Researcher: The surface this antibody Fv covers combines helices with an exposed strand, on a DUF2442 domain-containing protein from Pseudomonas.

The target sequence is: MISKAKIKSVKPAPGKHALQVEFVNGKRYDVDLREHVRQFPALKPLEDLSLFATAQLGEWGFDVSWGDEIELAAVTLHRLALEQAGEVMPS

The starting heavy-chain and light-chain sequences are: VH: QVQLQESGPGLVKPSETLSLTCTVSGFLDPYEGIHWVRQAPGKGLEWLGVIYLILIKAYNTPFTSRLTISVDTSKNQFSLKLSSVTAADTAVYYCARSDLGGFDHWGQGTLVTVSS VL: EIVLTQSPDFQSVTPKEKVTITCRASQSVGDSLHWYQQKPDQSPKLLIKHASESMSGIPSRFSGSGSGTDFTLTINSLEAEDAATYYCQQWYTSPLTFGQGTKLEIK

Predicted starting complex, target first:
Amino acid sequence: MISKAKIKSVKPAPGKHALQVEFVNGKRYDVDLREHVRQFPALKPLEDLSLFATAQLGEWGFDVSWGDEIELAAVTLHRLALEQAGEVMPS
Amino acid sequence: QVQLQESGPGLVKPSETLSLTCTVSGFLDPYEGIHWVRQAPGKGLEWLGVIYLILIKAYNTPFTSRLTISVDTSKNQFSLKLSSVTAADTAVYYCARSDLGGFDHWGQGTLVTVSS
Amino acid sequence: EIVLTQSPDFQSVTPKEKVTITCRASQSVGDSLHWYQQKPDQSPKLLIKHASESMSGIPSRFSGSGSGTDFTLTINSLEAEDAATYYCQQWYTSPLTFGQGTKLEIK
Repeated sequence: MISKAKIKSVKPAPGKHALQVEFVNGKRYDVDLREHVRQFPALKPLEDLSLFATAQLGEWGFDVSWGDEIELAAVTLHRLALEQAGEVMPS
Repeated sequence: QVQLQESGPGLVKPSETLSLTCTVSGFLDPYEGIHWVRQAPGKGLEWLGVIYLILIKAYNTPFTSRLTISVDTSKNQFSLKLSSVTAADTAVYYCARSDLGGFDHWGQGTLVTVSS
Repeated sequence: EIVLTQSPDFQSVTPKEKVTITCRASQSVGDSLHWYQQKPDQSPKLLIKHASESMSGIPSRFSGSGSGTDFTLTINSLEAEDAATYYCQQWYTSPLTFGQGTKLEIK
């Protein structure tokens, strides 16, 4: 079964610390990462929007990376996308 | 109380892969990270990278082509793999926990020697 | 990458005297700079975090100061047990970096 969090495409949102993410189920979200960039020293380099804009989808769709140094798992992006959109799991 | 313990083979042959495990006992906040730091004999400290339980990773630039850091969250076990090792990779390897204010807990360190 | 340069690299010091170790960052790190002590054959120990905040259990003779690019660790009345290597480390941005270390010996 294909993971619900597998990403089909990712695109940095112009001028802000957000990613436009389409998952393989066809659903699309804007995922805001401003707080994560601020909180984690590991992500602090991404305050530079020109570096943030280099976001690339991993070969298998299970992560997003910035250069070879910073990785963010697709499952984390999927959780953030649902939380920020106010979506809840059906009972 | 958080405790960290490194384990793995002490001798690795050149060109092979160095593999280490850090076992963490005690609670980890999802925003705390487990870092790997090494120290060549008689030299200073070198940060290698970090992984958080929320699966954020970062690597120091010289290691990006050879280094993989991972976690098995069911066991609180963090792994380091460094491929294609040379004598320059001989060092004491530490795992360390970060909180909001630095590396407040360190493992005891494990010496890895790269030699034929 | 933020380079941290410590001074001095090495110092032989008489007991009970004041020791000052400096750390200069290649760019501002605010107050996100930490100091570690490492005794021979031991893991590093966090002494001071955020430039000036002493960790619990650290002797009062250790203090830190500074912000931005210039930081100082002070040992007021050195004791024999303070013979160690001291590292500054920036916590501002990845890659996390350490100074090259300052080795203190007791004369």

How do they meet?

Modeller: All structures and outcomes here come from comparing predicted interfaces, not from measurements. Numbering is sequential along each chain. Heavy-chain L55, K57 and Y59 in CDR-H2 pair their backbones with the target strand at A73, E71 and E69. Heavy-chain Y31, Y52, I54 and I56 surround target F40, while light-chain CDR-L3 lies against target P41, A42 and K44. This design is the initial reference.

Researcher: Heavy-chain Y52 rests against target F40 and A42, and light-chain L96 grazes target P41. What happens with heavy-chain Y52M plus light-chain L96Y?

Modeller: Predicted binding is greatly reduced. The new tyrosine contacts target P41 and hydrogen-bonds to the A42 backbone, but the methionine keeps only F40, and heavy-chain A58 also loses A42. Poorer packing there may outweigh the added bond.

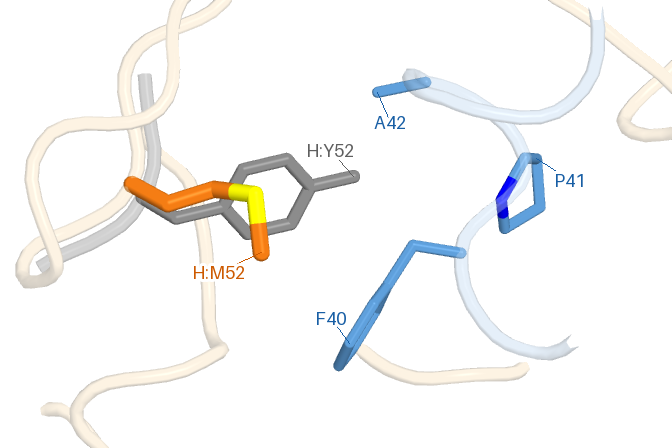
Heavy-chain Y52M beside target F40, P41 and A42, with the old side chain gray, the new one orange and target residues blue. These views use one predicted model apiece and draw its polar contacts as dashes; only those that persist from model to model count as bonds in the text.

Researcher: And a closer match at those positions, heavy-chain Y52F with light-chain L96I?

Modeller: This mutant has reduced predicted binding. Phenylalanine holds target F40 but not A42, and isoleucine makes no consistent target contact. Either substitution could be responsible.

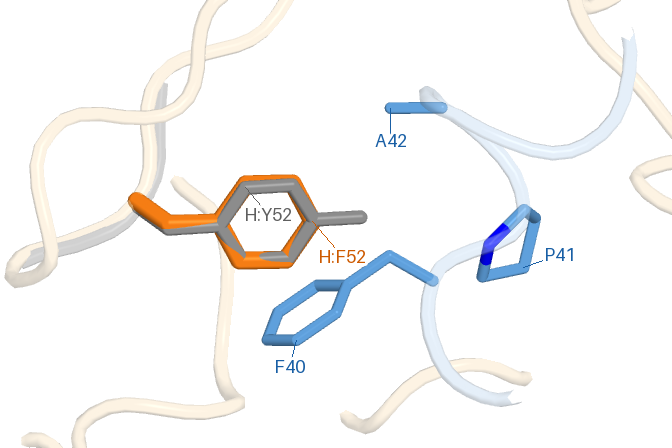
Heavy-chain Y52F near target F40, P41 and A42.

Researcher: Light-chain W91 in CDR-L3 sits against target P41. What does W91G do?

Modeller: Predicted binding is greatly improved, and this mutant becomes the reference. Glycine only brushes target P41, so added contact cannot explain the gain. Perhaps removing the bulky ring relieves crowding or lets the loop settle more easily.

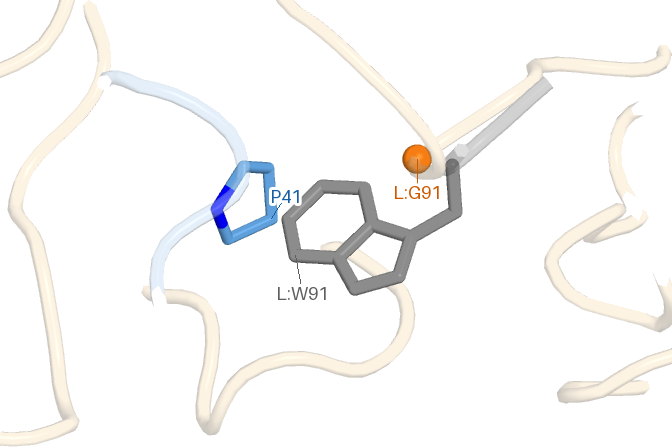
Light-chain W91G beside target P41.

Researcher: With that glycine in place, what about heavy-chain Y52F alone, at the contact with target F40 and A42?

Modeller: Predicted binding is reduced. The ring again keeps target F40 and loses A42. Since only a hydroxyl is removed, that group probably helps the tyrosine reach or fit against the helix.

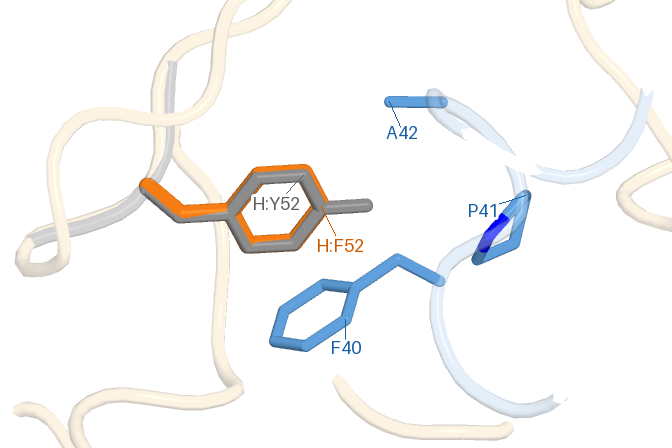
Heavy-chain Y52F with target F40, P41 and A42.

Researcher: Heavy-chain I56 nestles among target F40, L43 and L72. How does I56V fare?

Modeller: It reduces predicted binding. Of those target residues, valine reaches only L43. Being one carbon smaller, it likely leaves this hydrophobic pocket underfilled.

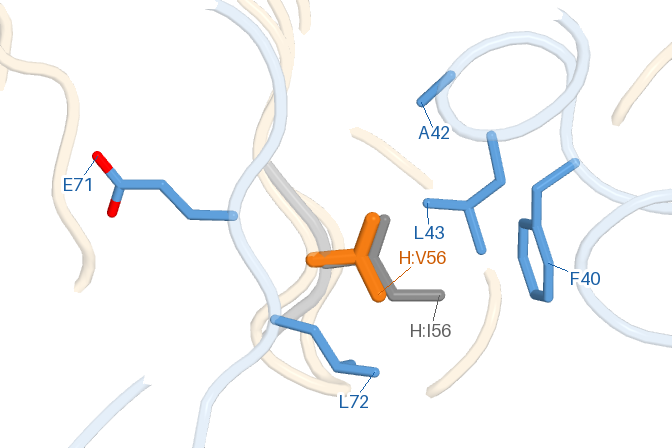
Heavy-chain I56V among target F40, L43 and L72.

Researcher: Light-chain Y92 and T93 both lean on target K44. Suppose the substitutions are Y92D and T93E?

Modeller: Predicted binding is reduced. Both acids still contact target K44, and the aspartate forms a salt bridge with it. That attraction may not repay the cost of drawing water away from two neighbouring negative charges.

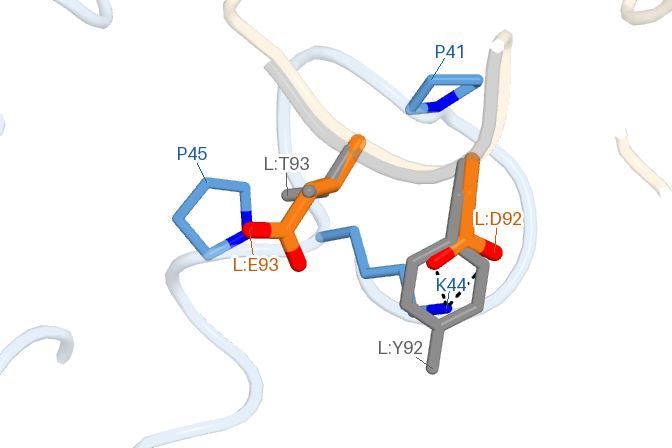
Light-chain Y92D and T93E near target P41, K44 and P45.

Researcher: What if light-chain Y92L alone changes the contact with target K44?

Modeller: Predicted binding is essentially unchanged, so the reference keeps tyrosine. Leucine also lies against target K44, suggesting that nonpolar contact suffices here without an aromatic ring.

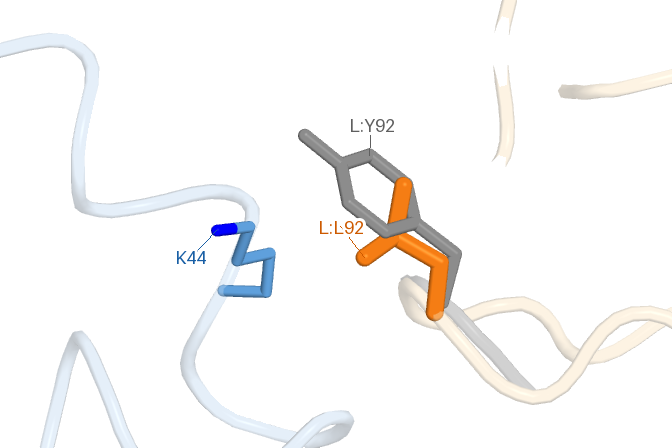
Light-chain Y92L beside target K44.

Researcher: Heavy-chain L55 packs against target A73 and pairs with its backbone, while light-chain G91 skims target P41. What about heavy-chain L55E with light-chain G91W?

Modeller: The pair greatly reduces predicted binding. Glutamate keeps the backbone bond but loses the packing, tryptophan hardly reaches target P41, and light-chain S94 loses its hydrogen bond to target A42. Restoring tryptophan reverses a large gain, so the glutamate's own cost is unclear.

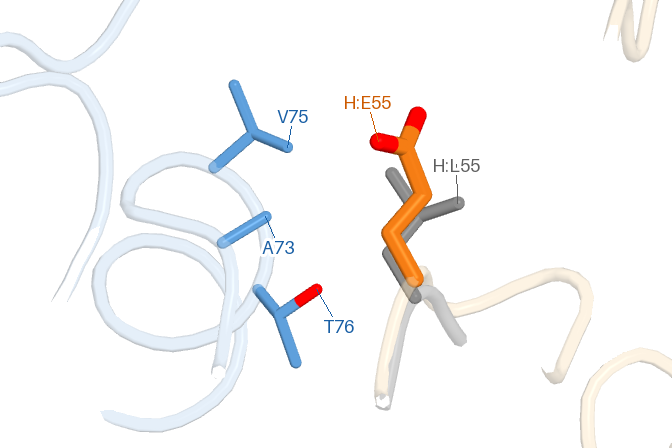
Heavy-chain L55E near target A73, V75 and T76.

Researcher: Take heavy-chain Y52F, at target F40 and A42, together with light-chain G91A, at the edge of target P41. What follows?

Modeller: Predicted binding is sharply reduced. Phenylalanine again loses target A42, and alanine only grazes P41. Light-chain S94 gains contact with target P45 but gives up its bond to A42. The drop exceeds that for Y52F alone, suggesting that even a methyl group at light-chain 91 disturbs the loop.

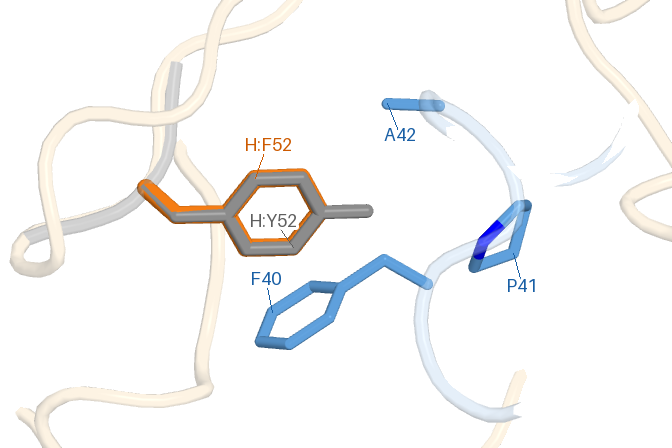
Heavy-chain Y52F alongside target F40, P41 and A42.

Researcher: Heavy-chain V50 just reaches target A42. Light-chain S94 sits against that alanine and hydrogen-bonds to the backbones of target P41 and A42. How about heavy-chain V50M with light-chain S94W?

Modeller: Predicted binding is greatly reduced, and the complex has no reliable modelled arrangement, so the new contacts are unknown. Two larger side chains may overcrowd target A42, but neither can be singled out.

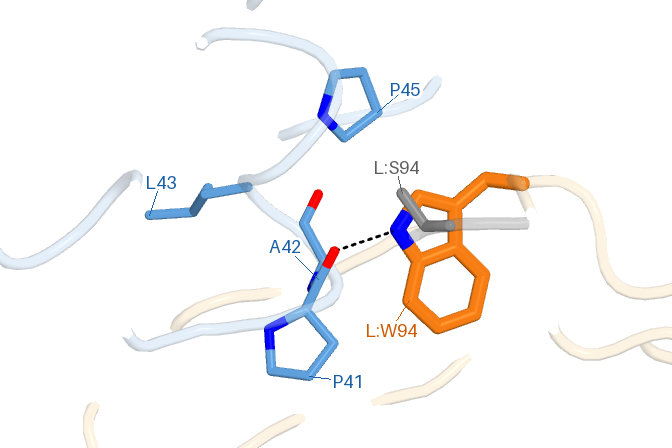
Light-chain S94W with target P41, A42, L43 and P45.

Researcher: Heavy-chain P30 in CDR-H1 has no stable target contact, and light-chain G91 only skims target P41. What do heavy-chain P30L and light-chain G91D give?

Modeller: They give reduced predicted binding. Leucine brushes target F40 and aspartate brushes P41. Light-chain S94 again trades its bond to target A42 for contact with P45. The resemblance to the alanine mutant points toward light-chain 91, without isolating it.

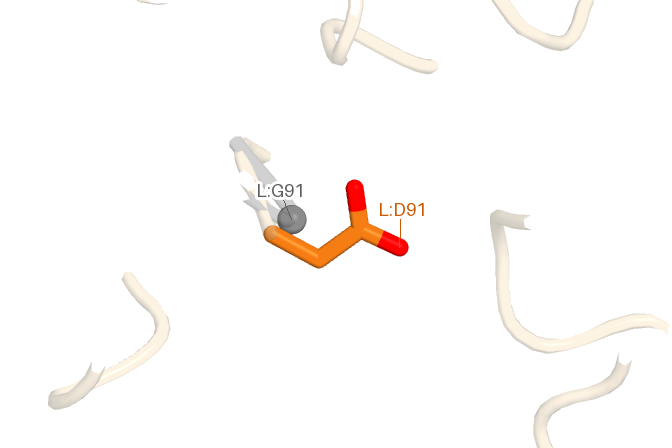
Light-chain G91D, with no target residue near enough to be drawn.

Researcher: What does heavy-chain V50I do, given the valine's marginal contact with target A42?

Modeller: It leaves predicted binding about unchanged and is not carried forward. Isoleucine touches target A42 just as lightly, so the extra carbon seems tolerated. A salt bridge appears between heavy-chain K57 and target E71 without evident benefit.

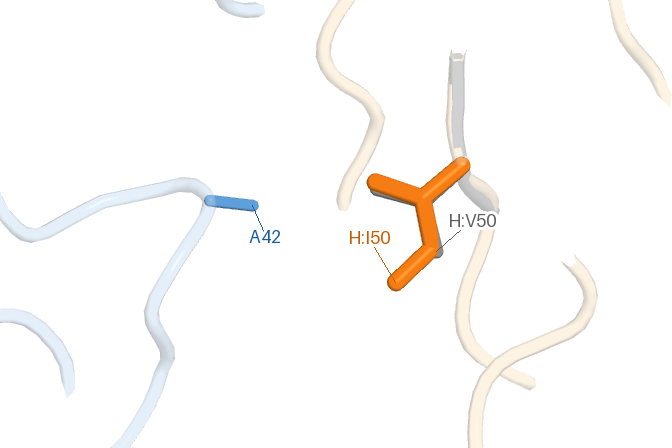
Heavy-chain V50I beside target A42.

Researcher: Light-chain T93 rests on target K44. What is the effect of T93D?

Modeller: Predicted binding is greatly reduced. Aspartate makes only glancing contact with target K44 and P45, and light-chain S94 loses its hydrogen bonds to target P41 and A42. Despite the nearby lysine, this acid appears to unseat the loop.

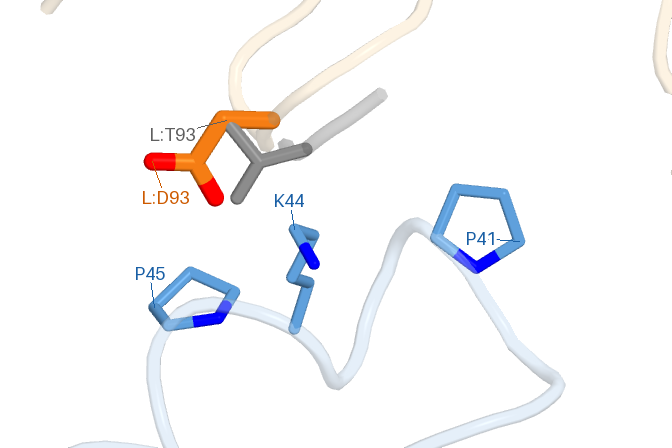
Light-chain T93D near target P41, K44 and P45.

Researcher: And light-chain T93W with S94W, replacing the threonine at target K44 and the serine bonded to target P41 and A42?

Modeller: Here too, predicted binding is strongly reduced. Both tryptophans meet target P45, and light-chain W94 also reaches target I70. Heavy-chain Y52 gains a hydrogen bond to the target A42 backbone, and heavy-chain L100 meets target P41. However, the serine's bonds disappear and heavy-chain A58 loses target A42. The new contacts probably cannot replace the original close fit.

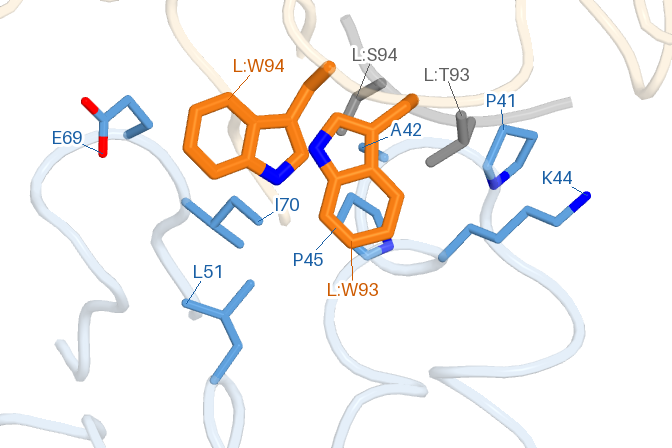
Light-chain T93W and S94W among target P41, A42, K44, P45 and I70.

Researcher: Heavy-chain I54 contacts target F40, and its backbone hydrogen-bonds to target T76. How does I54L compare?

Modeller: Predicted binding is effectively unchanged, and isoleucine stays. Leucine preserves both interactions, so the exact branching seems to matter little.

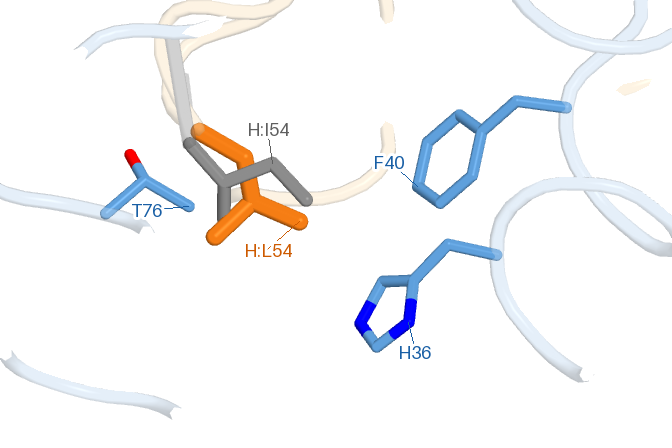
Heavy-chain I54L near target H36, F40 and T76.

Researcher: Neither heavy-chain P30 nor E32 consistently touches the target. What happens with P30L plus E32S?

Modeller: Predicted binding is improved, making this mutant the reference. Leucine grazes target F40 and R79, serine has no lasting contact, and heavy-chain I54 now packs against target T76. Removing a rigid proline and a charge may help CDR-H1 and its neighbouring loop settle, though neither substitution can take sole credit.

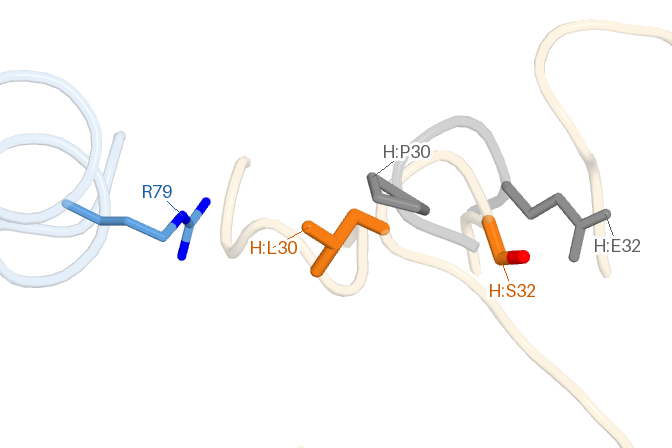
Heavy-chain P30L and E32S with target R79.

Researcher: In this reference, heavy-chain I56 contacts target F40 and L43, and light-chain T93 contacts target K44. What about heavy-chain I56R with light-chain T93E?

Modeller: Predicted binding is greatly reduced, with no trustworthy placement from which to read contacts. Arginine would plausibly bury a charge in a hydrophobic pocket, but the glutamate may contribute too.

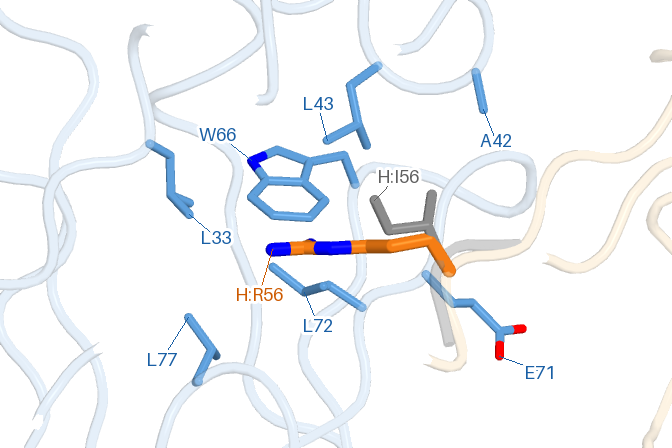
Heavy-chain I56R, laid onto the reference's pose, near target L43, W66 and L72.

Researcher: Which design comes out best overall?

Modeller: The one carrying light-chain W91G and heavy-chain P30L and E32S. Its predicted binding is greatly improved over the start, and its interface is confidently modelled.

Its sequences are: VH: QVQLQESGPGLVKPSETLSLTCTVSGFLDLYSGIHWVRQAPGKGLEWLGVIYLILIKAYNTPFTSRLTISVDTSKNQFSLKLSSVTAADTAVYYCARSDLGGFDHWGQGTLVTVSS VL: EIVLTQSPDFQSVTPKEKVTITCRASQSVGDSLHWYQQKPDQSPKLLIKHASESMSGIPSRFSGSGSGTDFTLTINSLEAEDAATYYCQQGYTSPLTFGQGTKLEIK

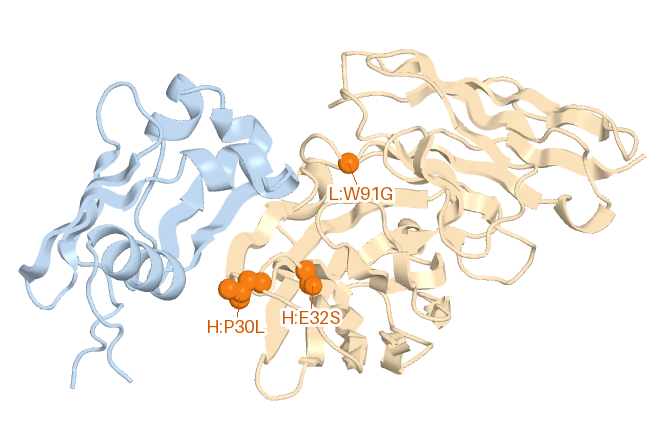
The whole final complex, with the target pale blue, the binder pale orange and side chains that differ from the start as orange spheres.

Researcher: So what does this target want from a binder?

Modeller: The predictions favor backbone pairing between CDR-H2 and target E69, E71 and A73, beside hydrophobic packing around target F40 and L43. Heavy-chain 52 does best as tyrosine and 56 as isoleucine, while heavy-chain 54 accepts isoleucine or leucine. Leucine and serine are favored as a pair at heavy-chain 30 and 32.

Along target P41, A42 and K44, they favor a compact light-chain loop: glycine at 91, tyrosine or leucine at 92, threonine at 93, and serine at 94 to hydrogen-bond with the target backbone. They disfavor a side chain at light-chain 91 and a smaller one at heavy-chain 56. Mutants with tryptophan at light-chain 94 or a charge at heavy-chain 55 or 56 also fare poorly, though that evidence comes from paired substitutions. Acids facing target K44 are predicted to hurt, even when a salt bridge forms.